User: Burying a charge or a backbone polar group costs it its water, so how can a nanobody cover a site that mixes these with hydrophobic side chains? The target is a DUF547 domain-containing protein from Bacteroidota.

Target sequence: MENLNSLLSLSGKLLLNVKMNLDTKAEELKLKNIDLIQLNNELNTDEAKKTFWINIYNAYYQILANRLKLQRKNIFTQKEIIIAKSHFSLDDIEHGILRNCSLKWGFGYFPNPFCSLLIRNLTVQKIDFRIHFALNCGAKSCPPIAFYTLEKLDKQLDEATYSFILSETTIDMNNKTISTSKLLHWYRGDFGDTKGIKETLKKVLELDITTYKLCFNNYSWETHLENYA

Starting nanobody: QGQLVESGGGLVQPGGSLRLSCADAGDGFGSRILAWYRQAPGKERELVARIYPKQNTVYADFVKGRFTISRDNAKSTLYLQMNSLKPEDTAMYYCARIDPPLPYFRREKYWGQGTRVTVSA

Backbone model:
């Protein structure tokens, strides 16, 4: 395995070591000291960016929660993630990089006008709504953690999407209501609004629920670490 | 991997009952959408019933309460209880494990070989 020439492999190894409760400082040091030019060159497609940054997000959530004992209200905003000598928060990764510089609190509709030049150079060009089913935020109602690879990315994101939606969605045929995860509500714009959400549910469920009333489940923020798929 | 094997078909008189079974030798049974389809001679394959991981069920209009789909995840087995059978129910019955058609992956539907149901006087 090549050390410095395969950032995608490094992201996967970091997450594996986190899962196995192995020491991660060697991988963290490698990430800290990579060249920014190398980072941009190896992560030059949306697919490479999603693969790398999803694995990084999921690994560092566990690291920050366990090693630094960061509380839920601070864990997303603290810039404790050092990659290419730059400091990132989990929010930088999710909303800056994986959501194309979108506002955290905009229901998926609003860009972030204050996104830094660093983040703009690293961000995906198009939001892939499936990333919402791949990012684990340490809460009971969050999607489970998978190990992403570039080769399997599209299949893995589809698996994450339909597994999570199937596990969270209740269909009431008699009352014509459908209830699903609040993740789809919070990021409605990323899913294409109510119409887009229903199209996604229709495709996942193979059921025409266009006329159904869309409802959203209660979301449990109860801490649930190490939720691997 | 994941072979689907149907059983329980046969010859039955109108008004009779049959219970179809579908064993899935593969992994992941409990997390997938499962379905029964049927195909009469000269006709297209049509949905009979579908069951979701949270046990929600969907039935074709022609079922009208006569059939019940169920699953036993511990035994990796899908069932179709068919009551009040009519001659028009005569068909080859197939179980399927269905991957949803998402825009980023091609949909894959995994079929068994089928079991024949014949309803005749």
């Amino acid at each position: 395995m090549e050390n410095l020439n395969s950032l995608l492999s490094l992201s996967g190894k970091l997450l594996l070591n986190v899962k196995m409760n192995l020491d991660t400082k060697a991988e963290e040091l490698k990430l800290k000291n990579i060249d920014l030019i190398q980072l941009n060159n190896e992560l030059n497609t949306d697919e490479a960016k999603k693969t790398f940054w999803i694995n990084i997000y999921n690994a560092y959530y566990q690291i920050l929660a366990n090693r630094l004992k960061l509380q839920r209200k601070n864990i997303f905003t603290q810039k404790e993630i050092i990659i290419a000598k730059s400091h990132f928060s989990l929010d930088d990764i999710e909303h800056g990089i994986l959501r194309n510089c979108s506002l955290k609190w905009g229901f998926g509709y609003f860009p972030n006008p204050f996104c830094s030049l660093l983040i703009r150079n690293l961000t995906v060009q198009k939001i892939d709504f499936r990333i919402h089913f791949a990012l684990n935020c340490g809460a009971k109602s969050c999607p489970p953690i998978a190990f992403y690879t570039l080769e399997k990315l599209d299949k893995q994101l589809d698996e994450a999407t339909y597994s999570f939606i199937l596990s969270e969605t209740t269909i009431d045929m008699n009352n014509k209501t459908i209830s699903t995860s609040k993740l789809l509500h919070w990021y409605r714009g990323d899913f294409g609004d109510t119409k887009g959400i229903k199209e996604t549910l229709k495709k996942v469920l193979e059921l025409d629920i266009t006329t159904y009333k869309l409802c959203f489940n209660n979301y449990s923020w109860e801490t649930h670490l190490e939720n691997y798929a | 991997q994941g072979q689907l094997v149907e059983s329980g078909g046969g010859l039955v008189q109108p008004g009779g009952s049959l219970r179809l079974s579908c064993a899935d030798a593969g992994d992941g049974f409990g997390s997938r959408i499962l379905a029964w389809y049927r195909q009469a001679p000269g006709k297209e394959r049509e949905l009979v019933a579908r069951i979701y991981p949270k046990q929600n069920t969907v039935y074709a209009d022609f079922v009208k309460g006569r059939f019940t789909i169920s699953r036993d995840n511990a035994k990796s087995t899908l069932y179709l209880q068919m009551n009040s059978l009519k001659p028009e129910d005569t068909a080859m019955y197939y179980c399927a494990r269905i991957d949803p058609p998402l825009p980023y992956f091609r949909r894959e539907k995994y079929w068994g070989q089928g079991t024949r149901v014949t309803v005749s006087a």

Expert: It has to supply polar partners while fitting the nonpolar surface. All structures and outcomes here are computed, not measured. Numbering is sequential along each chain, without an antibody scheme. Each round modifies the parent sequence, meaning the best design so far.

User: What does Asp99→Val do in the binder's CDR3 loop?

Expert: Predicted binding is essentially unchanged. The replacement trades a negative charge for a small hydrophobic group, but neither version has a reliable placement on the target, so there are no contacts to interpret.

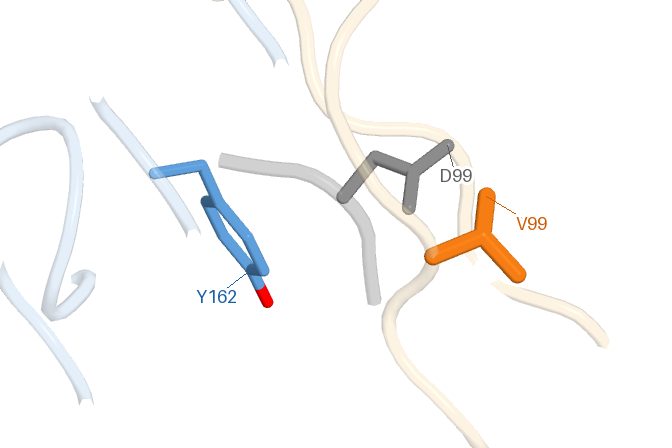
Asp99→Val, with the old side chain gray, the new one orange and target Tyr162 blue. Only one of the repeated predictions is pictured each time, with dashes for its possible hydrogen bonds; the text goes by what most predictions agree on, which may be fewer bonds.

User: And Asp99→Ser with Pro100→Phe?

Expert: The modelled interface is about as good as before. Where the parent has no dependable contacts, Phe100 rests against target Asp158, Glu159 and Tyr162, and Ser99 grazes target Tyr162 and Glu206. This packing brings no clear advantage.

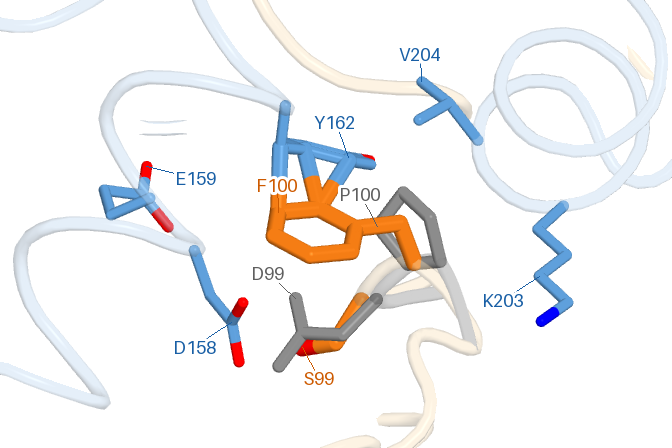
Asp99→Ser and Pro100→Phe, with target Asp158, Glu159 and Tyr162.

User: What about pairing Pro100→Phe with Leu102→Trp?

Expert: Predicted binding stays about level, and the starting design remains the parent sequence. Phe100 meets target Tyr162, while Trp102 lies against target Asp154 and Lys155. Extra aromatic bulk may offer little on such a charged stretch of helix.

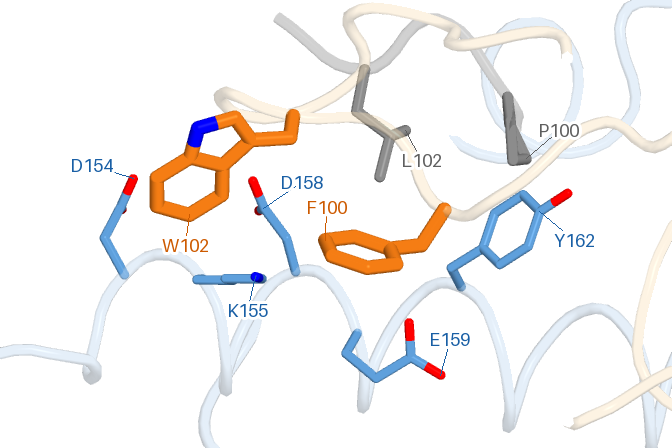
Pro100→Phe and Leu102→Trp, with target Asp154, Lys155 and Tyr162 and the old binder overlaid on the new pose.

User: What follows from Tyr104→Arg and Arg107→Gln, also in CDR3?

Expert: The modelled interface improves greatly, and this becomes the parent sequence. Previously without a settled pose, the loop now has defined partners. Arg104 forms a salt bridge with target Asp154 and hydrogen-bonds through its backbone to Asp158, although it also lies against the target's like-charged Arg130. Gln107 packs against target Tyr162 and hydrogen-bonds to the backbone of Lys203 and Val204. A neutral amide plausibly suits those backbone groups, but neither replacement can be credited alone.

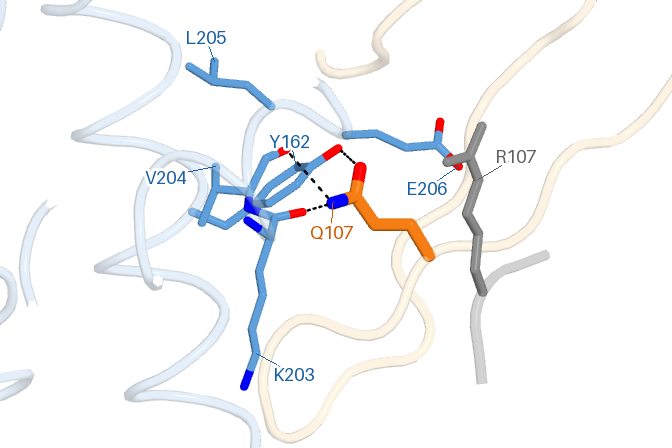
Arg107→Gln, with target Tyr162, Lys203 and Val204 and the old binder overlaid on the new pose.

User: How does Lys109→Asp in CDR3 fare?

Expert: It is predicted to destabilize the complex. Lys109 forms a salt bridge with target Glu206, whereas aspartate finds no lasting partner, suggesting that positive charge is useful here. Binder Asn56, Phe105 and Gln107 also lose contacts.

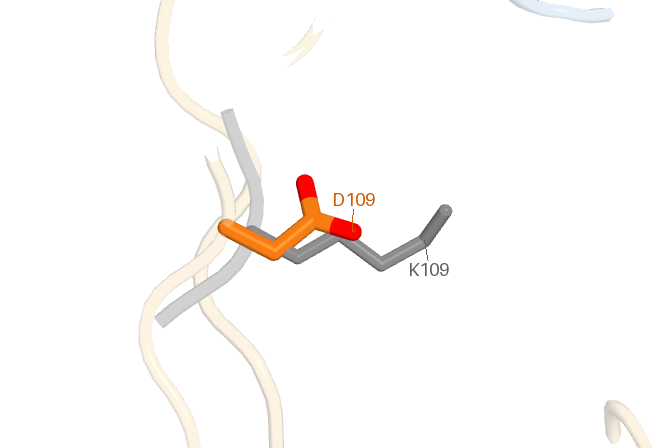
Lys109→Asp, with the old binder overlaid on the new pose and no target residue near enough to draw.

User: What about Leu102→His with Phe105→Asn?

Expert: Predicted binding is reduced. Phe105 nestles among target Phe129, Arg130, Asp158, Thr161, Lys203 and Val204, while the smaller, polar asparagine only brushes Asp158. His102 loses leucine's faint contact with that same aspartate. Losing the ring is the likelier cause, though the pair does not isolate it.

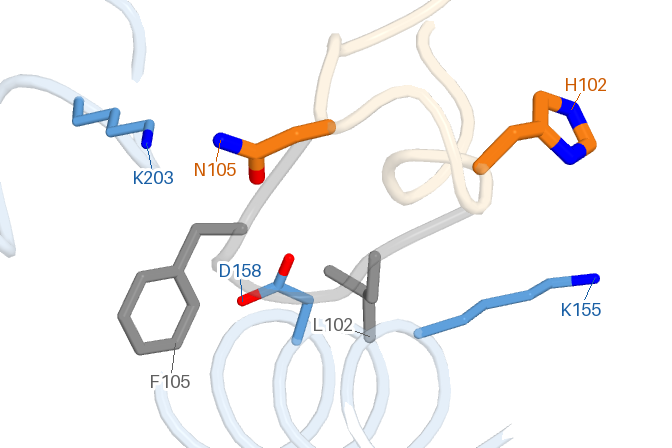
Leu102→His and Phe105→Asn, with target Lys155, Asp158 and Lys203 and the old binder overlaid on the new pose.

User: And Pro100→Leu alone?

Expert: The modelled interface deteriorates. A glancing contact with target Tyr162 gives way to one with Glu159, and binder Asn56 loses its hydrogen bond to the backbone of target Thr169. The local contacts explain little; proline may help shape the loop.

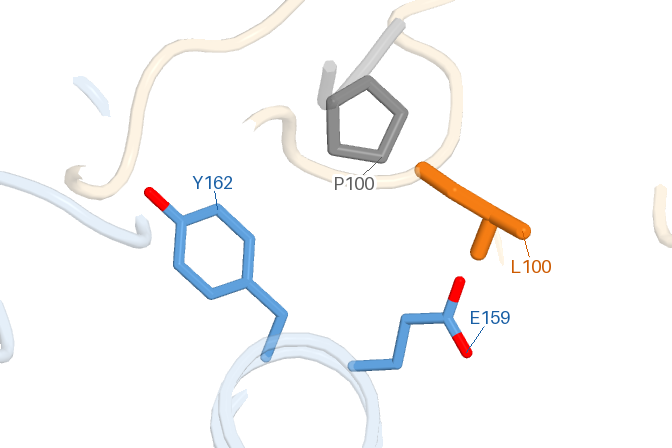
Pro100→Leu, with target Glu159 and Tyr162.

User: What does Leu102→Gly do?

Expert: It reduces predicted binding. Both residues merely skim target Asp158, but binder Phe105 loses its packing on that residue, Gln107 leaves target Tyr162, and the Asn56 bond disappears. Glycine's flexibility may loosen the loop.

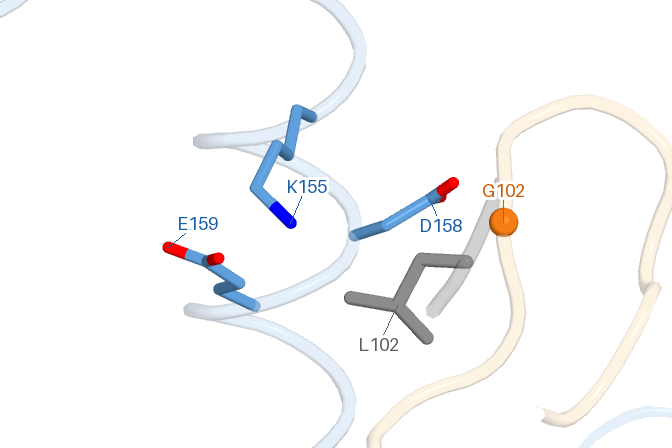
Leu102→Gly, with target Lys155, Asp158 and Glu159.

User: How about Leu102→Ser with Gln107→Arg?

Expert: Together they are predicted to destabilize the complex. Arg107 keeps glutamine's contacts with target Tyr162 and Val204 and adds a salt bridge to Glu206, but drops the bond to the Lys203 backbone. Ser102, like leucine, hardly reaches target Asp158, and binder Phe105 loses some packing. An added salt bridge does not guarantee a better design.

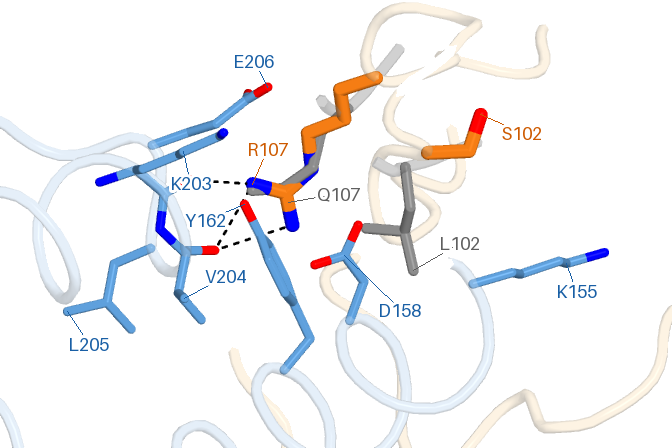
Leu102→Ser and Gln107→Arg, with target Asp158, Tyr162, Lys203, Val204 and Glu206.

User: What happens with Thr57→Tyr in CDR2 and Arg104→Tyr in CDR3?

Expert: Predicted binding is reduced. Tyr57 just reaches target Met173, where threonine has no steady contact. Tyr104 keeps none of arginine's interactions, and binder Phe105 loses packing against target Asp158 and Val204. This fits a role for arginine in seating the loop on the acidic helix, although Tyr57 may contribute to the loss.

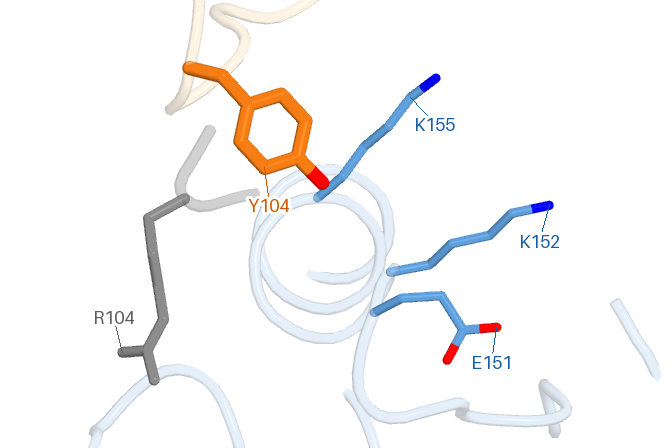
Arg104→Tyr, with target Glu151, Lys152 and Lys155 and the old binder overlaid on the new pose.

User: And Lys54→Thr in CDR2?

Expert: The modelled interface deteriorates. Lys54 hydrogen-bonds to the backbone of target Ser167, while threonine only packs against that residue, perhaps for lack of reach. Binder Ile33 and Ile98 gain contacts, but Asn56, Phe105 and Gln107 lose some.

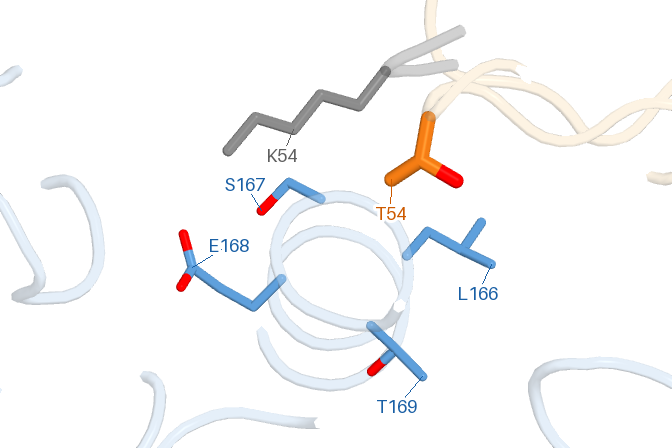
Lys54→Thr, with target Leu166, Ser167, Glu168 and Thr169.

User: What do Pro103→Asn and Phe105→Leu do in CDR3?

Expert: The pair is predicted to destabilize the complex. Proline's packing against target Asp154 dwindles to a light touch, and Leu105 holds none of phenylalanine's contacts. Hydrophobicity alone may be insufficient at 105, though removing the proline could also displace the loop.

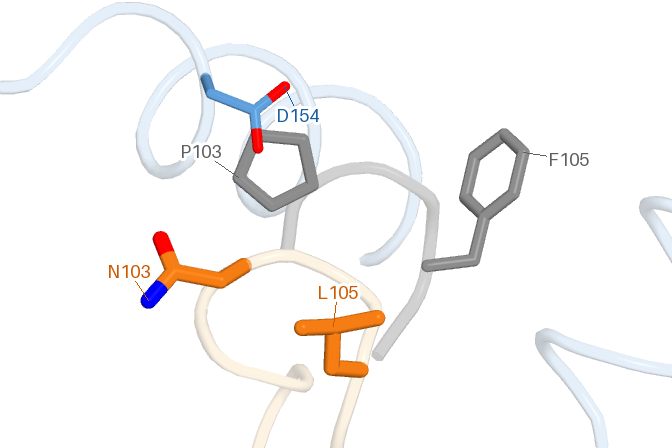
Pro103→Asn and Phe105→Leu, with target Asp154 and the old binder overlaid on the new pose.

User: What about Arg50→Lys in CDR2 with Phe105→Trp?

Expert: Predicted binding is reduced. Lys50 preserves arginine's hydrogen bond to the backbone of target Glu206 and adds a salt bridge to it. Trp105, however, lies against target Lys155, away from phenylalanine's niche. The larger ring may not fit there, but its effect is not isolated.

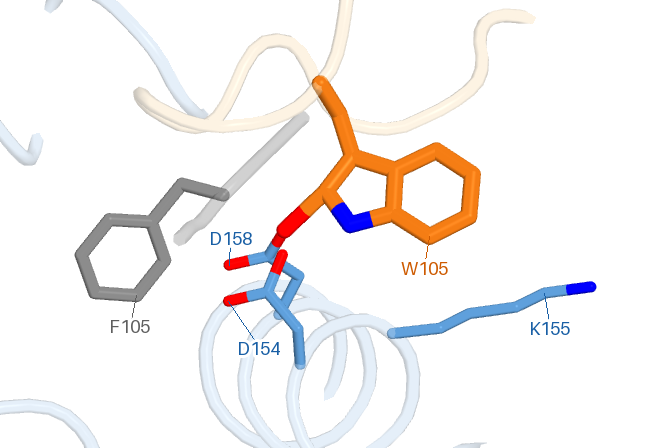
Phe105→Trp, with target Asp154, Lys155 and Asp158 and the old binder overlaid on the new pose.

User: How does Asn56→Ser in CDR2 fare?

Expert: Predicted binding is improved, and the replacement joins the parent sequence. Asparagine bonds to the backbone of target Thr169 and packs against Thr170. Serine instead bonds to the backbone of target Ile171 and packs against it, so the shorter side chain may fit this strand better. Binder Ile33 also gains contact with target Leu205, and Lys54 with target Glu168.

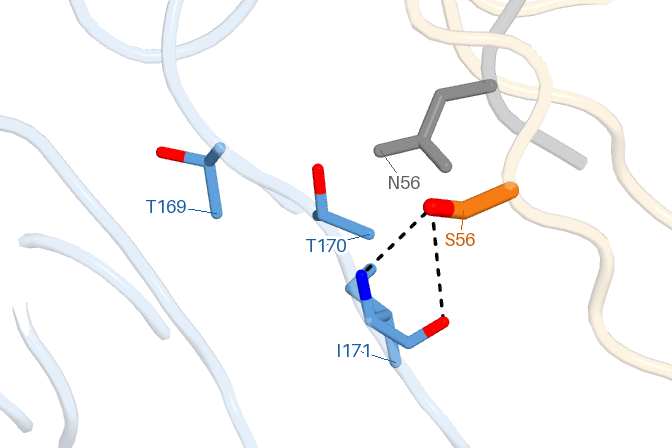
Asn56→Ser, with target Thr169, Thr170 and Ile171.

User: And Lys54→Ser with Gln55→Leu in the same loop?

Expert: The modelled interface deteriorates sharply. Ser54 exchanges lysine's packing against target Ser167 and Glu168 for a hydrogen bond to the Thr169 backbone, while neither residue at 55 makes steady contact. Elsewhere, binder Arg50 loses the salt bridge it has in this parent with target Glu206, Arg104 its bond to target Asp158, and Phe105 its contact with target Phe129. The pair appears to disturb both loops.

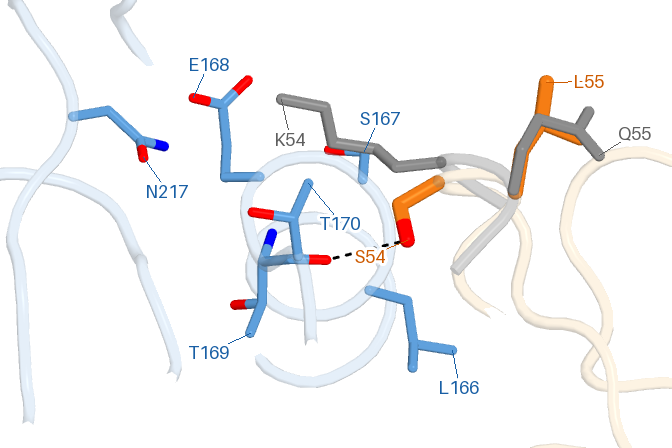
Lys54→Ser and Gln55→Leu, with target Ser167, Glu168 and Thr169.

User: Which design is best overall?

Expert: The one carrying Asn56→Ser, Tyr104→Arg and Arg107→Gln. Its predicted binding is greatly improved over the start, with moderate confidence in the modelled interface.

Final nanobody: QGQLVESGGGLVQPGGSLRLSCADAGDGFGSRILAWYRQAPGKERELVARIYPKQSTVYADFVKGRFTISRDNAKSTLYLQMNSLKPEDTAMYYCARIDPPLPRFRQEKYWGQGTRVTVSA

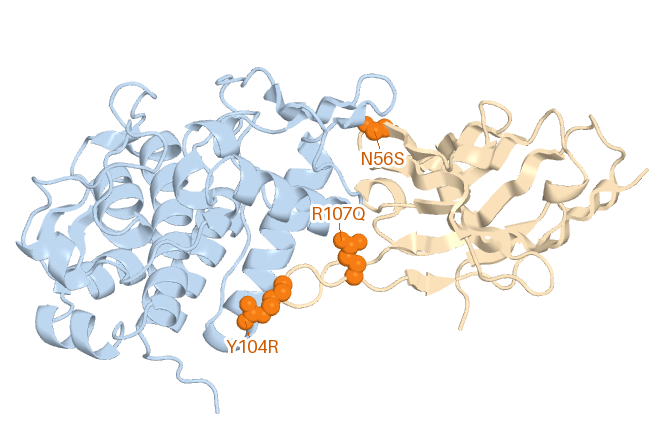
The final complex, with the target pale blue, the binder pale orange and the side chains that differ from the start as orange spheres.

User: So what does this target want from a binder?

Expert: In CDR3, the predictions favor phenylalanine at 105, seated among target Phe129, Thr161, Thr200, Lys203 and Val204. Around it they favor arginine at 104 near the acidic helix, a neutral amide at 107 for the target backbone at Lys203 and Val204, and a positive charge at 109 for target Glu206. The support for 104 and 107 comes from paired replacements, and in the final model Arg104 retains only its backbone bond to target Asp158.

In CDR2, they favor a small hydroxyl side chain at 56 against target Ile171 and lysine's long chain at 54. Binder Arg50 also engages target Glu206. Binder Tyr52, Pro53 and Val58, with Ile33 from CDR1, cover the target's hydrophobic Leu166, Ile171, Met173, Leu205 and Leu207, though those positions go untested.

The predictions argue against reversing the charge at 109, shortening 54, or placing leucine at 100 or glycine at 102. Every pair that replaces Phe105 also fares worse, whether the new side chain is polar, aliphatic or a larger aromatic.